The target is a lipoprotein from Pseudomonas. The site addressed here is a surface of β-strands bordered by loops, and the binder is a helical minibinder of 70 residues that lies against it through its first helix.

Target sequence: MLKKMSSLFCLVLFAFALSGCGDDKGQEFVGRWTGENKTRMGKPTYVMDISKDGEVFHINLETTADIVGYGKMKKDLQRLEAKAESDSVLSMAGGLATMRLEGKVIHFDGTTYSRSK

Starting binder sequence: NQRVIILANRMKRAIRDARYARAEGDEDILREAAEEFERQARLHRRYAENEDELEELRTLEDMMRRIMHN

Structure prediction before any mutation:
Amino acid sequence: MLKKMSSLFCLVLFAFALSGCGDDKGQEFVGRWTGENKTRMGKPTYVMDISKDGEVFHINLETTADIVGYGKMKKDLQRLEAKAESDSVLSMAGGLATMRLEGKVIHFDGTTYSRSK
Amino acid sequence: NQRVIILANRMKRAIRDARYARAEGDEDILREAAEEFERQARLHRRYAENEDELEELRTLEDMMRRIMHN
């Protein structure tokens, strides 16, 4: 009993120390990101604003694309929430979608994003 | 309902791909767009939580149907 409680106590202390260093998990995602997909009709463009509030990441996704199919661009605004699985992976919608940071770019849902000013 | 938002975005992308493929006569891309749309639509139906979301799905399905049978 005491040995198991001592072991659990050490694991908790170790996790607490790592948690202090892990406060910034996914912090590199925070910012404004732009993407485009030149291979699609209408050449859709995206602006993604990512902010962090505690463990939750808020994503404001602006999509400008031709939904009607006659070259008329329409702007659509959506709000998504994510959590960090690592410093380089956010997950959302119960794992239905993920966002990956590789170097200076984000890969999300078939589009590559670059940080904007 | 965040799942439905993600799935609808994927369906709209498949619709755009299908329109492009139809206009260019690219039957391989058209088929792949339709298959992708159908996969996402099945999930959308599973995760839809109210009538407004089901109506959105029906609207998207109608759009794709028009492309495929036009």
């Amino acid at each position: 009993m005491l040995k198991k409680m001592s072991s659990l106590f050490c694991l908790v202390l170790f996790a607490f120390a790592l948690s202090g260093c892990g406060d910034d998990k996914g912090q590199e995602f925070v910012g404004r990101w732009t993407g485009e997909n030149k291979t699609r009709m209408g050449k859709p463009t995206y602006v993604m604003d990512i902010s962090k509030d505690g463990e939750v990441f808020h994503i404001n996704l602006e999509t400008t694309a031709d939904i009607v199919g006659y070259g008329k661009m329409k702007k659509d605004l959506q709000r998504l929430e994510a959590k960090a699985e690592s410093d380089s992976v956010l997950s959302m919608a119960g794992g239905l979608a993920t966002m990956r940071l590789e170097g200076k770019v984000i890969h999300f849902d078939g589009t590559t994003y670059s940080r904007s000013k | 309902n965040q799942r439905v938002i993600i799935l609808a975005n994927r369906m709209k992308r498949a619709i755009r791909d299908a329109r492009y493929a139809r206009a260019e006569g690219d039957e391989d891309i058209l088929r792949e767009a339709a298959e992708e749309f159908e996969r996402q639509a099945r999930l959308h139906r599973r995760y839809a939580e109210n009538e407004d979301e089901l109506e959105e799905l029906r609207t998207l399905e109608d759009m794709m149907r028009r492309i495929m049978h036009n």

The target's strands contribute Tyr46, Leu61, Gln78, Leu80, Leu96, Ala97 and Phe108, among others, and its loops contribute Arg40, Met41, Ile67, Ala93 and Asp109. All structures and binding changes described here are computed predictions, not laboratory measurements. Each trial mutates the best design so far, called the reference, and is compared with it. The starting design is the initial reference.

## Trial 1: position 7

The binder mutation is leucine 7 to isoleucine, in the first helix, where Leu7 rests against target Leu96. Computed binding is essentially unchanged, and the reference stays.

Ile7 keeps the contact with Leu96, and the binder's neighbouring Ile6 gains one with target Met92. This nonpolar contact appears to tolerate either branching pattern.

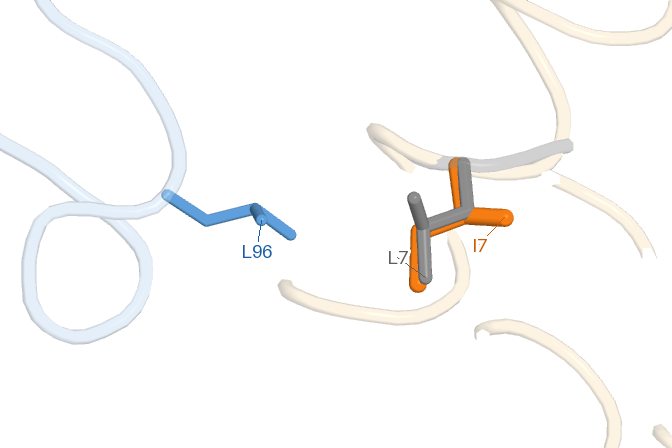
Leucine 7 to isoleucine beside target Leu96, with the old side chain in gray, the new one in orange and the target in blue. Here and below, any dashes link polar atoms that lie close in one sampled model; a bond that most other predictions lack is treated as absent in the text.

## Trial 2: position 10

This trial changes arginine 10 to glutamine. Binder Arg10 forms a salt bridge with target Asp109, lies against it, and donates a hydrogen bond to the backbone of target Leu96. The variant scores far below the reference and is dropped.

It cannot be placed reliably on the target, so its contacts are unknown. Glutamine is shorter and uncharged, and probably cannot link the two partners as arginine does.

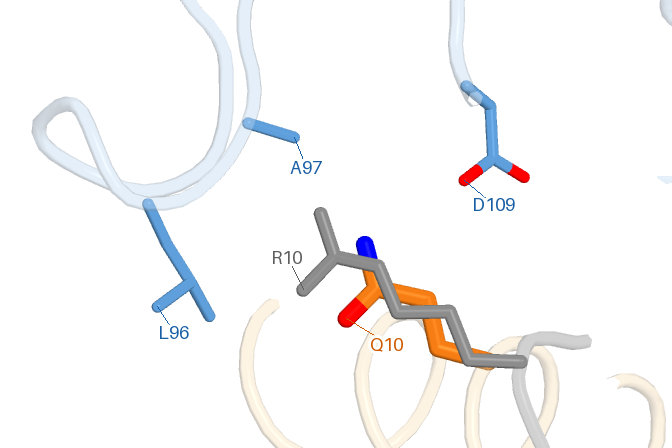
Arginine 10 to glutamine, with target Leu96, Ala97 and Asp109.

## Trial 3: positions 16 and 19

Two first-helix mutations come together, arginine 16 to isoleucine and arginine 19 to valine. Arg16 touches target Ala65, and Arg19 touches target Val68. The pair scores about level with the reference and is not carried forward.

Ile16 now meets target Ile67 and Met73, while Val19 and the binder's own Ile67 meet target Tyr70. Neither arginine forms a salt bridge with the target, so one set of packing contacts may simply replace another of similar value.

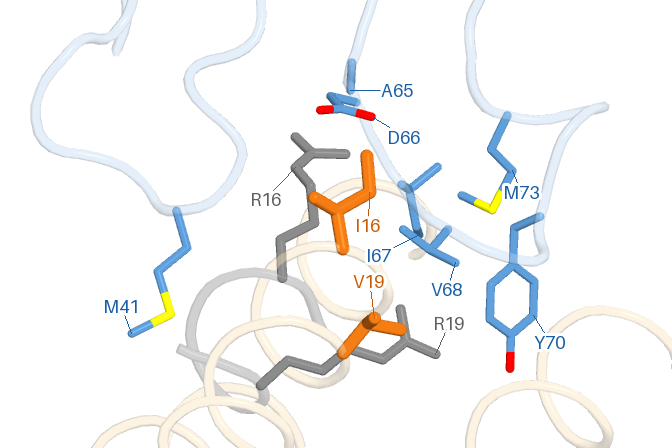
Arginine 16 to isoleucine and arginine 19 to valine, near target Ala65, Ile67, Val68, Tyr70 and Met73.

## Trial 4: positions 2 and 6

At the start of the first helix, the mutations are glutamine 2 to histidine and isoleucine 6 to methionine. Gln2 contacts target Leu80, Glu81 and Ala93 and hydrogen-bonds to the Glu81 backbone, while Ile6 sits on target Ala97. Computed binding goes down sharply, and neither mutation is kept.

No dependable bound arrangement emerges. A lost hydrogen bond or disturbed nonpolar packing could be responsible, and this trial cannot separate the two mutations.

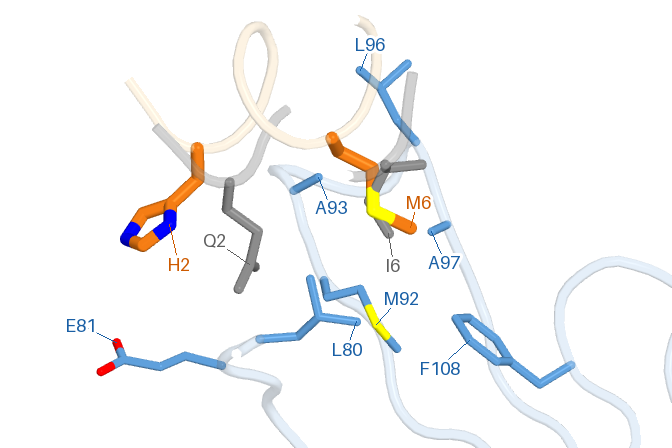
Glutamine 2 to histidine and isoleucine 6 to methionine, near target Leu80, Glu81, Ala93 and Ala97.

## Trial 5: positions 20 and 23

At the other end of that helix, the trial changes tyrosine 20 to arginine and alanine 23 to arginine. Tyr20 leans on target Met41, and Ala23 has no consistent target contact. The variant is predicted to bind much more weakly and is discarded.

Its placement on the target is uncertain. Plausible causes are the loss of the aromatic ring and the addition of positive charge near the loop bearing target Arg40, but neither mutation is tested alone.

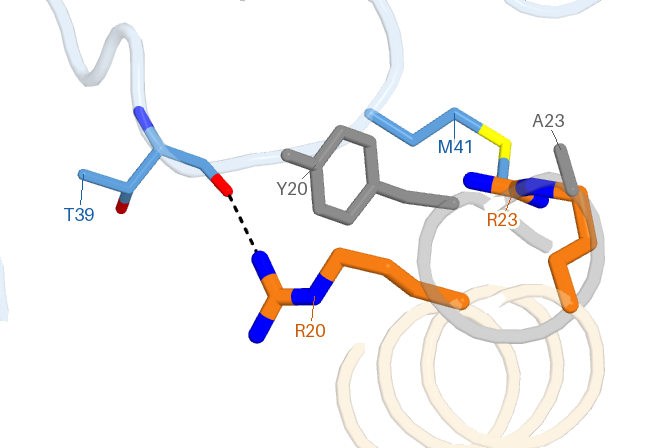
Tyrosine 20 to arginine and alanine 23 to arginine, with target Thr39 and Met41.

## Trial 6: position 6

Isoleucine 6 to methionine is now made alone, replacing the binder side chain that sits on target Ala97. The variant scores far below the reference, so Ile6 remains.

Again the prediction yields no trustworthy complex. This mutation is enough to produce a fall like that of trial 4, although the effect of His2 remains unknown. The compact, β-branched isoleucine probably fits here in a way that the longer, more flexible methionine does not.

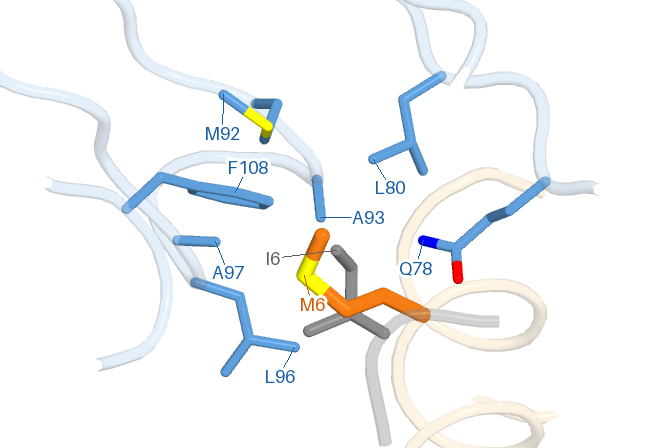
Isoleucine 6 to methionine among target Leu80, Ala93, Leu96, Ala97 and Phe108.

## Trial 7: position 9

The mutation is asparagine 9 to tyrosine, one helical turn further on, where Asn9 hydrogen-bonds to target Gln78. Computed binding goes up sharply, and the variant becomes the reference.

Tyr9 lies against target Tyr46, Leu61 and Gln78. Binder Gln2 also gains a hydrogen bond to the backbone of target Arg79, while binder Arg3 loses its bond to the backbone of target Ala93. The ring likely covers a partly nonpolar stretch of the strands that asparagine is too small to reach, outweighing the hydrogen bond it gives up.

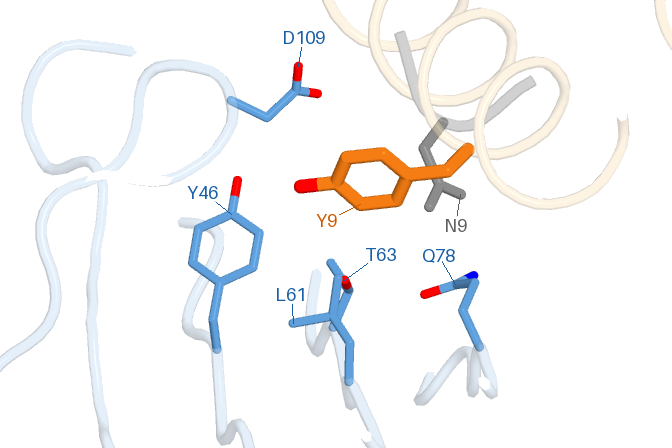
Asparagine 9 to tyrosine, with target Tyr46, Leu61, Thr63, Gln78 and Asp109.

## Trial 8: positions 10 and 16

With Tyr9 in place, the trial changes arginine 10 to asparagine and arginine 16 to glutamine. Arg10 links target Asp109 with the backbone of target Leu96, and Arg16 touches target Ala65. This design is predicted to bind far more weakly than the reference and is set aside.

It has no reliable position on the target. Given trial 2, removal of Arg10 is the likelier cause, though Gln16 may contribute.

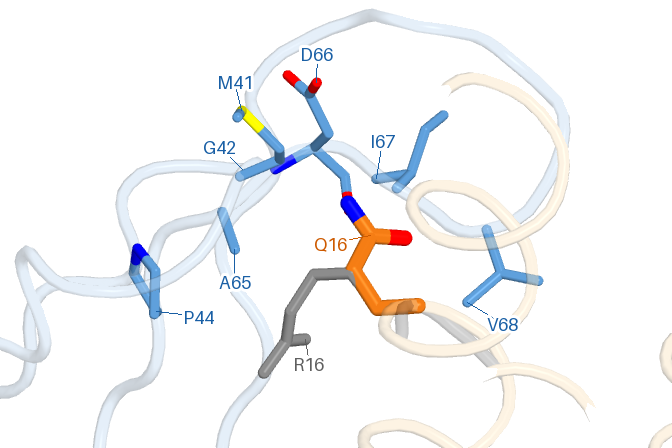
Arginine 16 to glutamine near target Met41, Ala65 and Ile67, with the variant laid onto the earlier design's pose.

## Trial 9: positions 13 and 16

In the middle of the first helix, the mutations are arginine 13 to histidine and arginine 16 to isoleucine. Arg13 forms a salt bridge with target Asp109 and a hydrogen bond to its backbone, while Arg16 contacts target Ala65. The variant scores above the reference and replaces it, so both mutations join Tyr9.

His13 rests on target Arg40 and hydrogen-bonds to target Tyr46, and Ile16 meets target Met41 and Ile67. Binder Ile6 trades target Leu96 for Leu80 and Ala93, and binder Asp17 gains a hydrogen bond to the Met41 backbone. Less positive charge near Arg40 and a nonpolar partner for the loops could both help. Ile16 also appears in the neutral trial 3, but in a different context, so neither mutation can take sole credit.

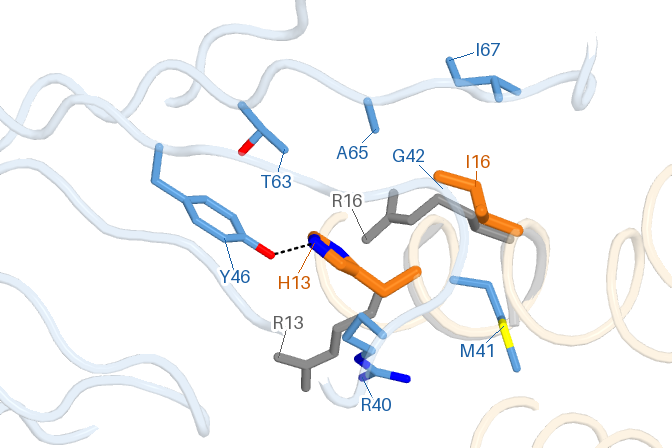
Arginine 13 to histidine and arginine 16 to isoleucine, near target Arg40, Met41, Tyr46 and Ile67.

## Trial 10: position 10

This trial changes arginine 10 to lysine, at the binder residue that engages target Asp109 and the backbone of target Leu96. Computed binding goes down, and Arg10 is retained.

Lys10 preserves the salt bridge but loses the backbone hydrogen bond and the packing against Asp109. Binder Asp17 and Glu36 also lose their salt bridges to target Arg40. Charge alone seems insufficient, probably because arginine's broad guanidinium group serves two partners more readily than lysine's amine.

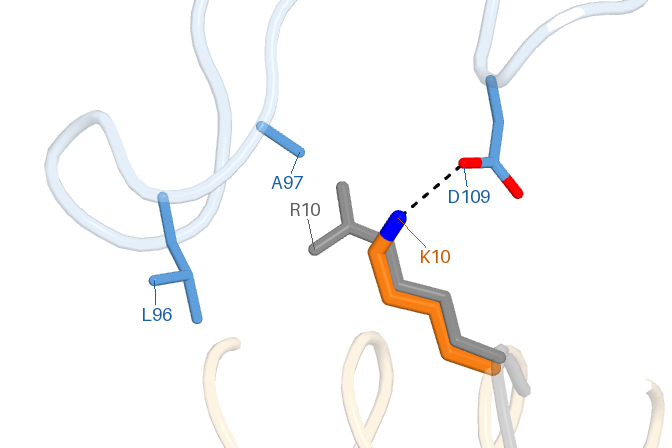
Arginine 10 to lysine, with target Leu96, Ala97 and Asp109.

## Trial 11: positions 12 and 16

The mutations are lysine 12 to glutamate and isoleucine 16 to asparagine. In the reference, Lys12 forms a salt bridge with target Asp76, and Ile16 contacts target Met41 and Ile67. The variant is predicted to bind more weakly and is not kept.

Glu12 places a negative charge close to Asp76, and Asn16 exchanges nonpolar packing for a hydrogen bond to the Met41 backbone. Repulsion, lost packing or both may account for the decline.

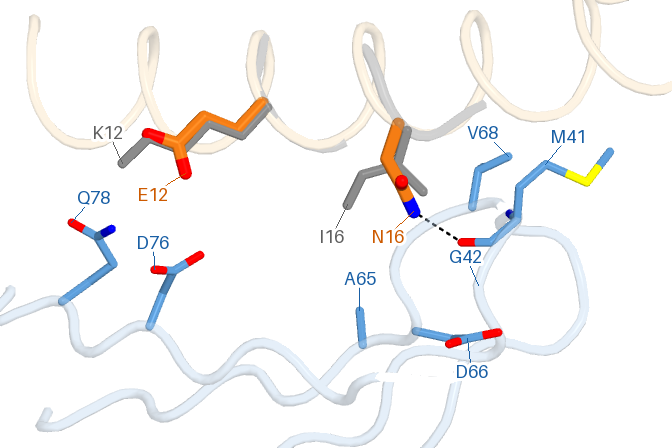
Lysine 12 to glutamate and isoleucine 16 to asparagine, near target Met41, Ala65, Asp76 and Gln78.

## Trial 12: positions 13 and 19

Here the changes are histidine 13 to tryptophan and arginine 19 to valine. His13 contacts target Arg40 and hydrogen-bonds to target Tyr46, whereas Arg19 only grazes target Ile67. The pair scores far below the reference, which stands.

Trp13 spreads over target Arg40, Pro44, Tyr46 and Thr63 without the hydrogen bond, and Val19 reaches target Tyr70. Further away, binder Ile6 shifts from target Leu80 and Ala93 to Leu96. The bulky indole may displace the helix despite touching more of the target, although Val19 cannot be excluded as a cause.

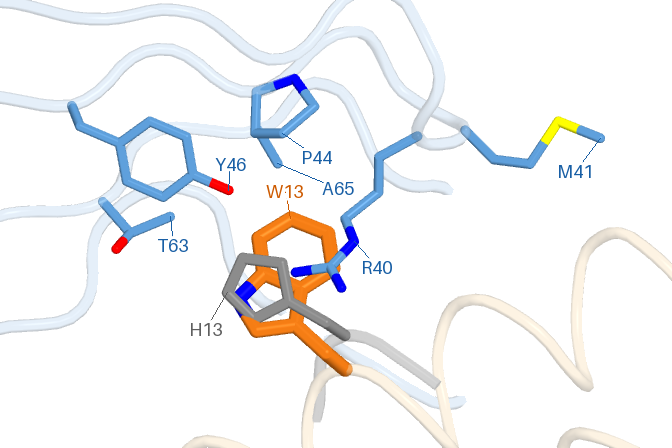
Histidine 13 to tryptophan among target Arg40, Pro44, Tyr46 and Thr63.

## Trial 13: position 20

The mutation is tyrosine 20 to alanine. In the current reference, Tyr20 covers target Met41, Gly42 and Gly69 and hydrogen-bonds to both the side chain and the backbone of target Asp66. Computed binding goes down, so the tyrosine stays.

Ala20 keeps only the Met41 contact, and binder Ile16 loses its own contact with that residue. The ring and hydroxyl appear to span two target loops, which a methyl group cannot do.

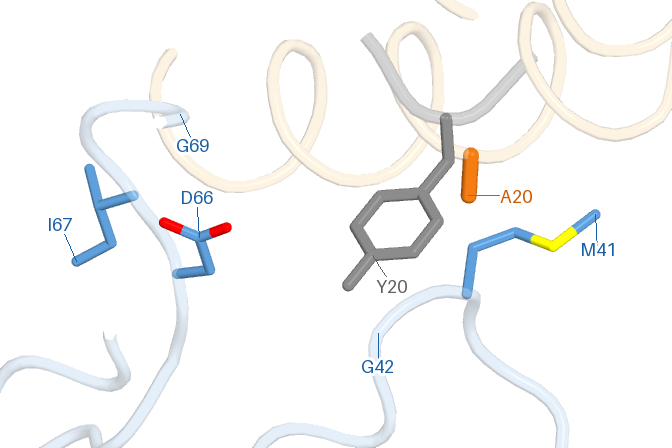
Tyrosine 20 to alanine, with target Met41, Gly42, Asp66, Ile67 and Gly69.

## Trial 14: positions 5 and 14

This trial combines isoleucine 5 to alanine with alanine 14 to tyrosine. Ile5 lies on target Gln78 and Leu80, and Ala14 is in marginal contact with target Arg40. The design is predicted to bind much more weakly, and both mutations are dropped.

Ala5 scarcely reaches Gln78 and Leu80, while Tyr14 still only brushes Arg40. Lost packing at position 5 is a plausible cause, but the large ring at position 14 could also disturb the binder itself.

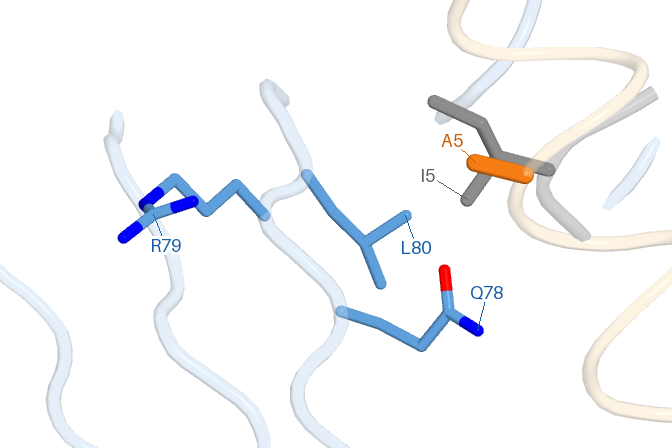
Isoleucine 5 to alanine, with target Gln78, Arg79 and Leu80.

## Trial 15: position 9

The change is tyrosine 9 to glutamate. In the reference, the Tyr9 ring contacts target Leu61, Gln78 and Asp109. Computed binding goes down steeply, and Tyr9 is retained.

Glu9 makes only faint contact with target Thr63 and Gln78. A carboxylate probably suits neither the nonpolar Leu61 nor the acidic Asp109, in keeping with the preference for a ring in trial 7.

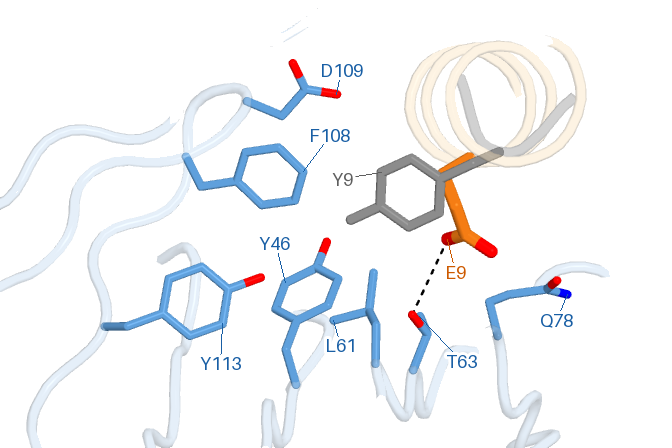
Tyrosine 9 to glutamate among target Tyr46, Leu61, Thr63, Gln78 and Asp109.

## Trial 16: position 17

The mutation is aspartate 17 to glutamate. Binder Asp17 forms a salt bridge with target Arg40, touches target Met41 and hydrogen-bonds to its backbone. The variant scores about the same as the reference and does not replace it.

Glu17 loses both polar interactions and hardly meets Met41. Meanwhile, binder Tyr9 and His13 gain packing against target Tyr46, and binder Arg19 hydrogen-bonds to the backbone of target Ile67. These gains may compensate, but the contacts do not clearly explain the neutral result.

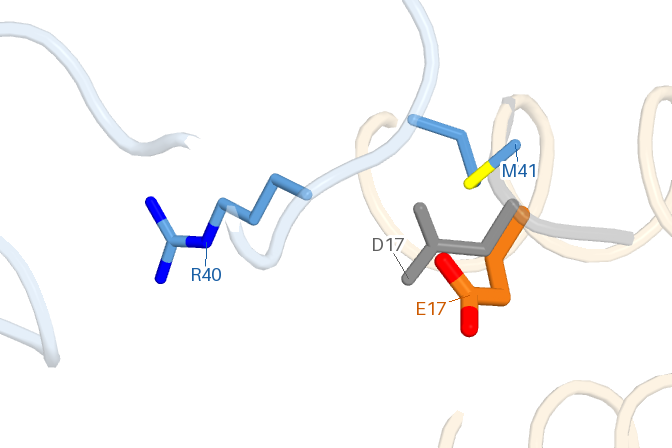
Aspartate 17 to glutamate, with target Arg40 and Met41.

## The best design and what the predictions favor

The best design is that of trial 9, carrying asparagine 9 to tyrosine, arginine 13 to histidine and arginine 16 to isoleucine. It is predicted to bind far more tightly than the starting design, and its interface is modelled with confidence.

Final binder sequence: NQRVIILAYRMKHAIIDARYARAEGDEDILREAAEEFERQARLHRRYAENEDELEELRTLEDMMRRIMHN

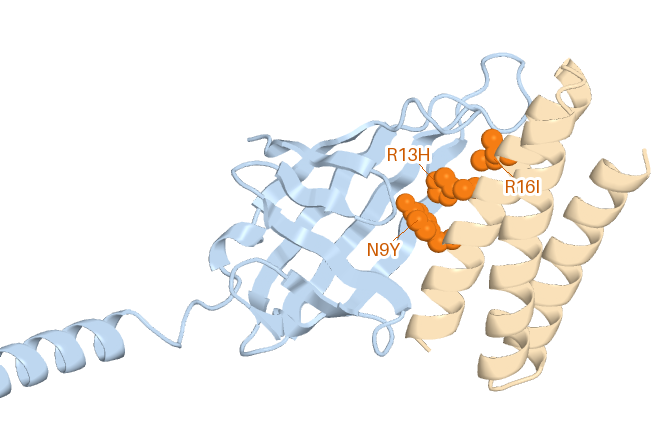
The whole final complex, with the target in pale blue, the binder in pale orange and the side chains that differ from the start as orange spheres.

The predictions favor one helix that carries most of the interface, supported here by second-helix Ile29, Glu36 and Tyr47 on target Met41, Arg40 and Leu96, respectively. Single mutations give the clearest preferences: a compact, branched isoleucine at binder position 6, an aromatic ring at 9 over the strands, arginine at 10 between target Asp109 and the Leu96 backbone, and tyrosine at 20 across the loops. Paired mutations suggest, less firmly, nonpolar side chains at 5 and 16, a positive charge at 12 facing target Asp76, and a modestly sized hydrogen-bonding residue such as histidine at 13. Position 7 accepts leucine or isoleucine, and position 17 aspartate or glutamate.

The predictions disfavor methionine at 6, glutamate at 9, alanine at 20 and every tested replacement of Arg10, even lysine. On the weaker evidence of paired mutations, they also disfavor a very small side chain at 5, an acid at 12 and a bulky ring at 13.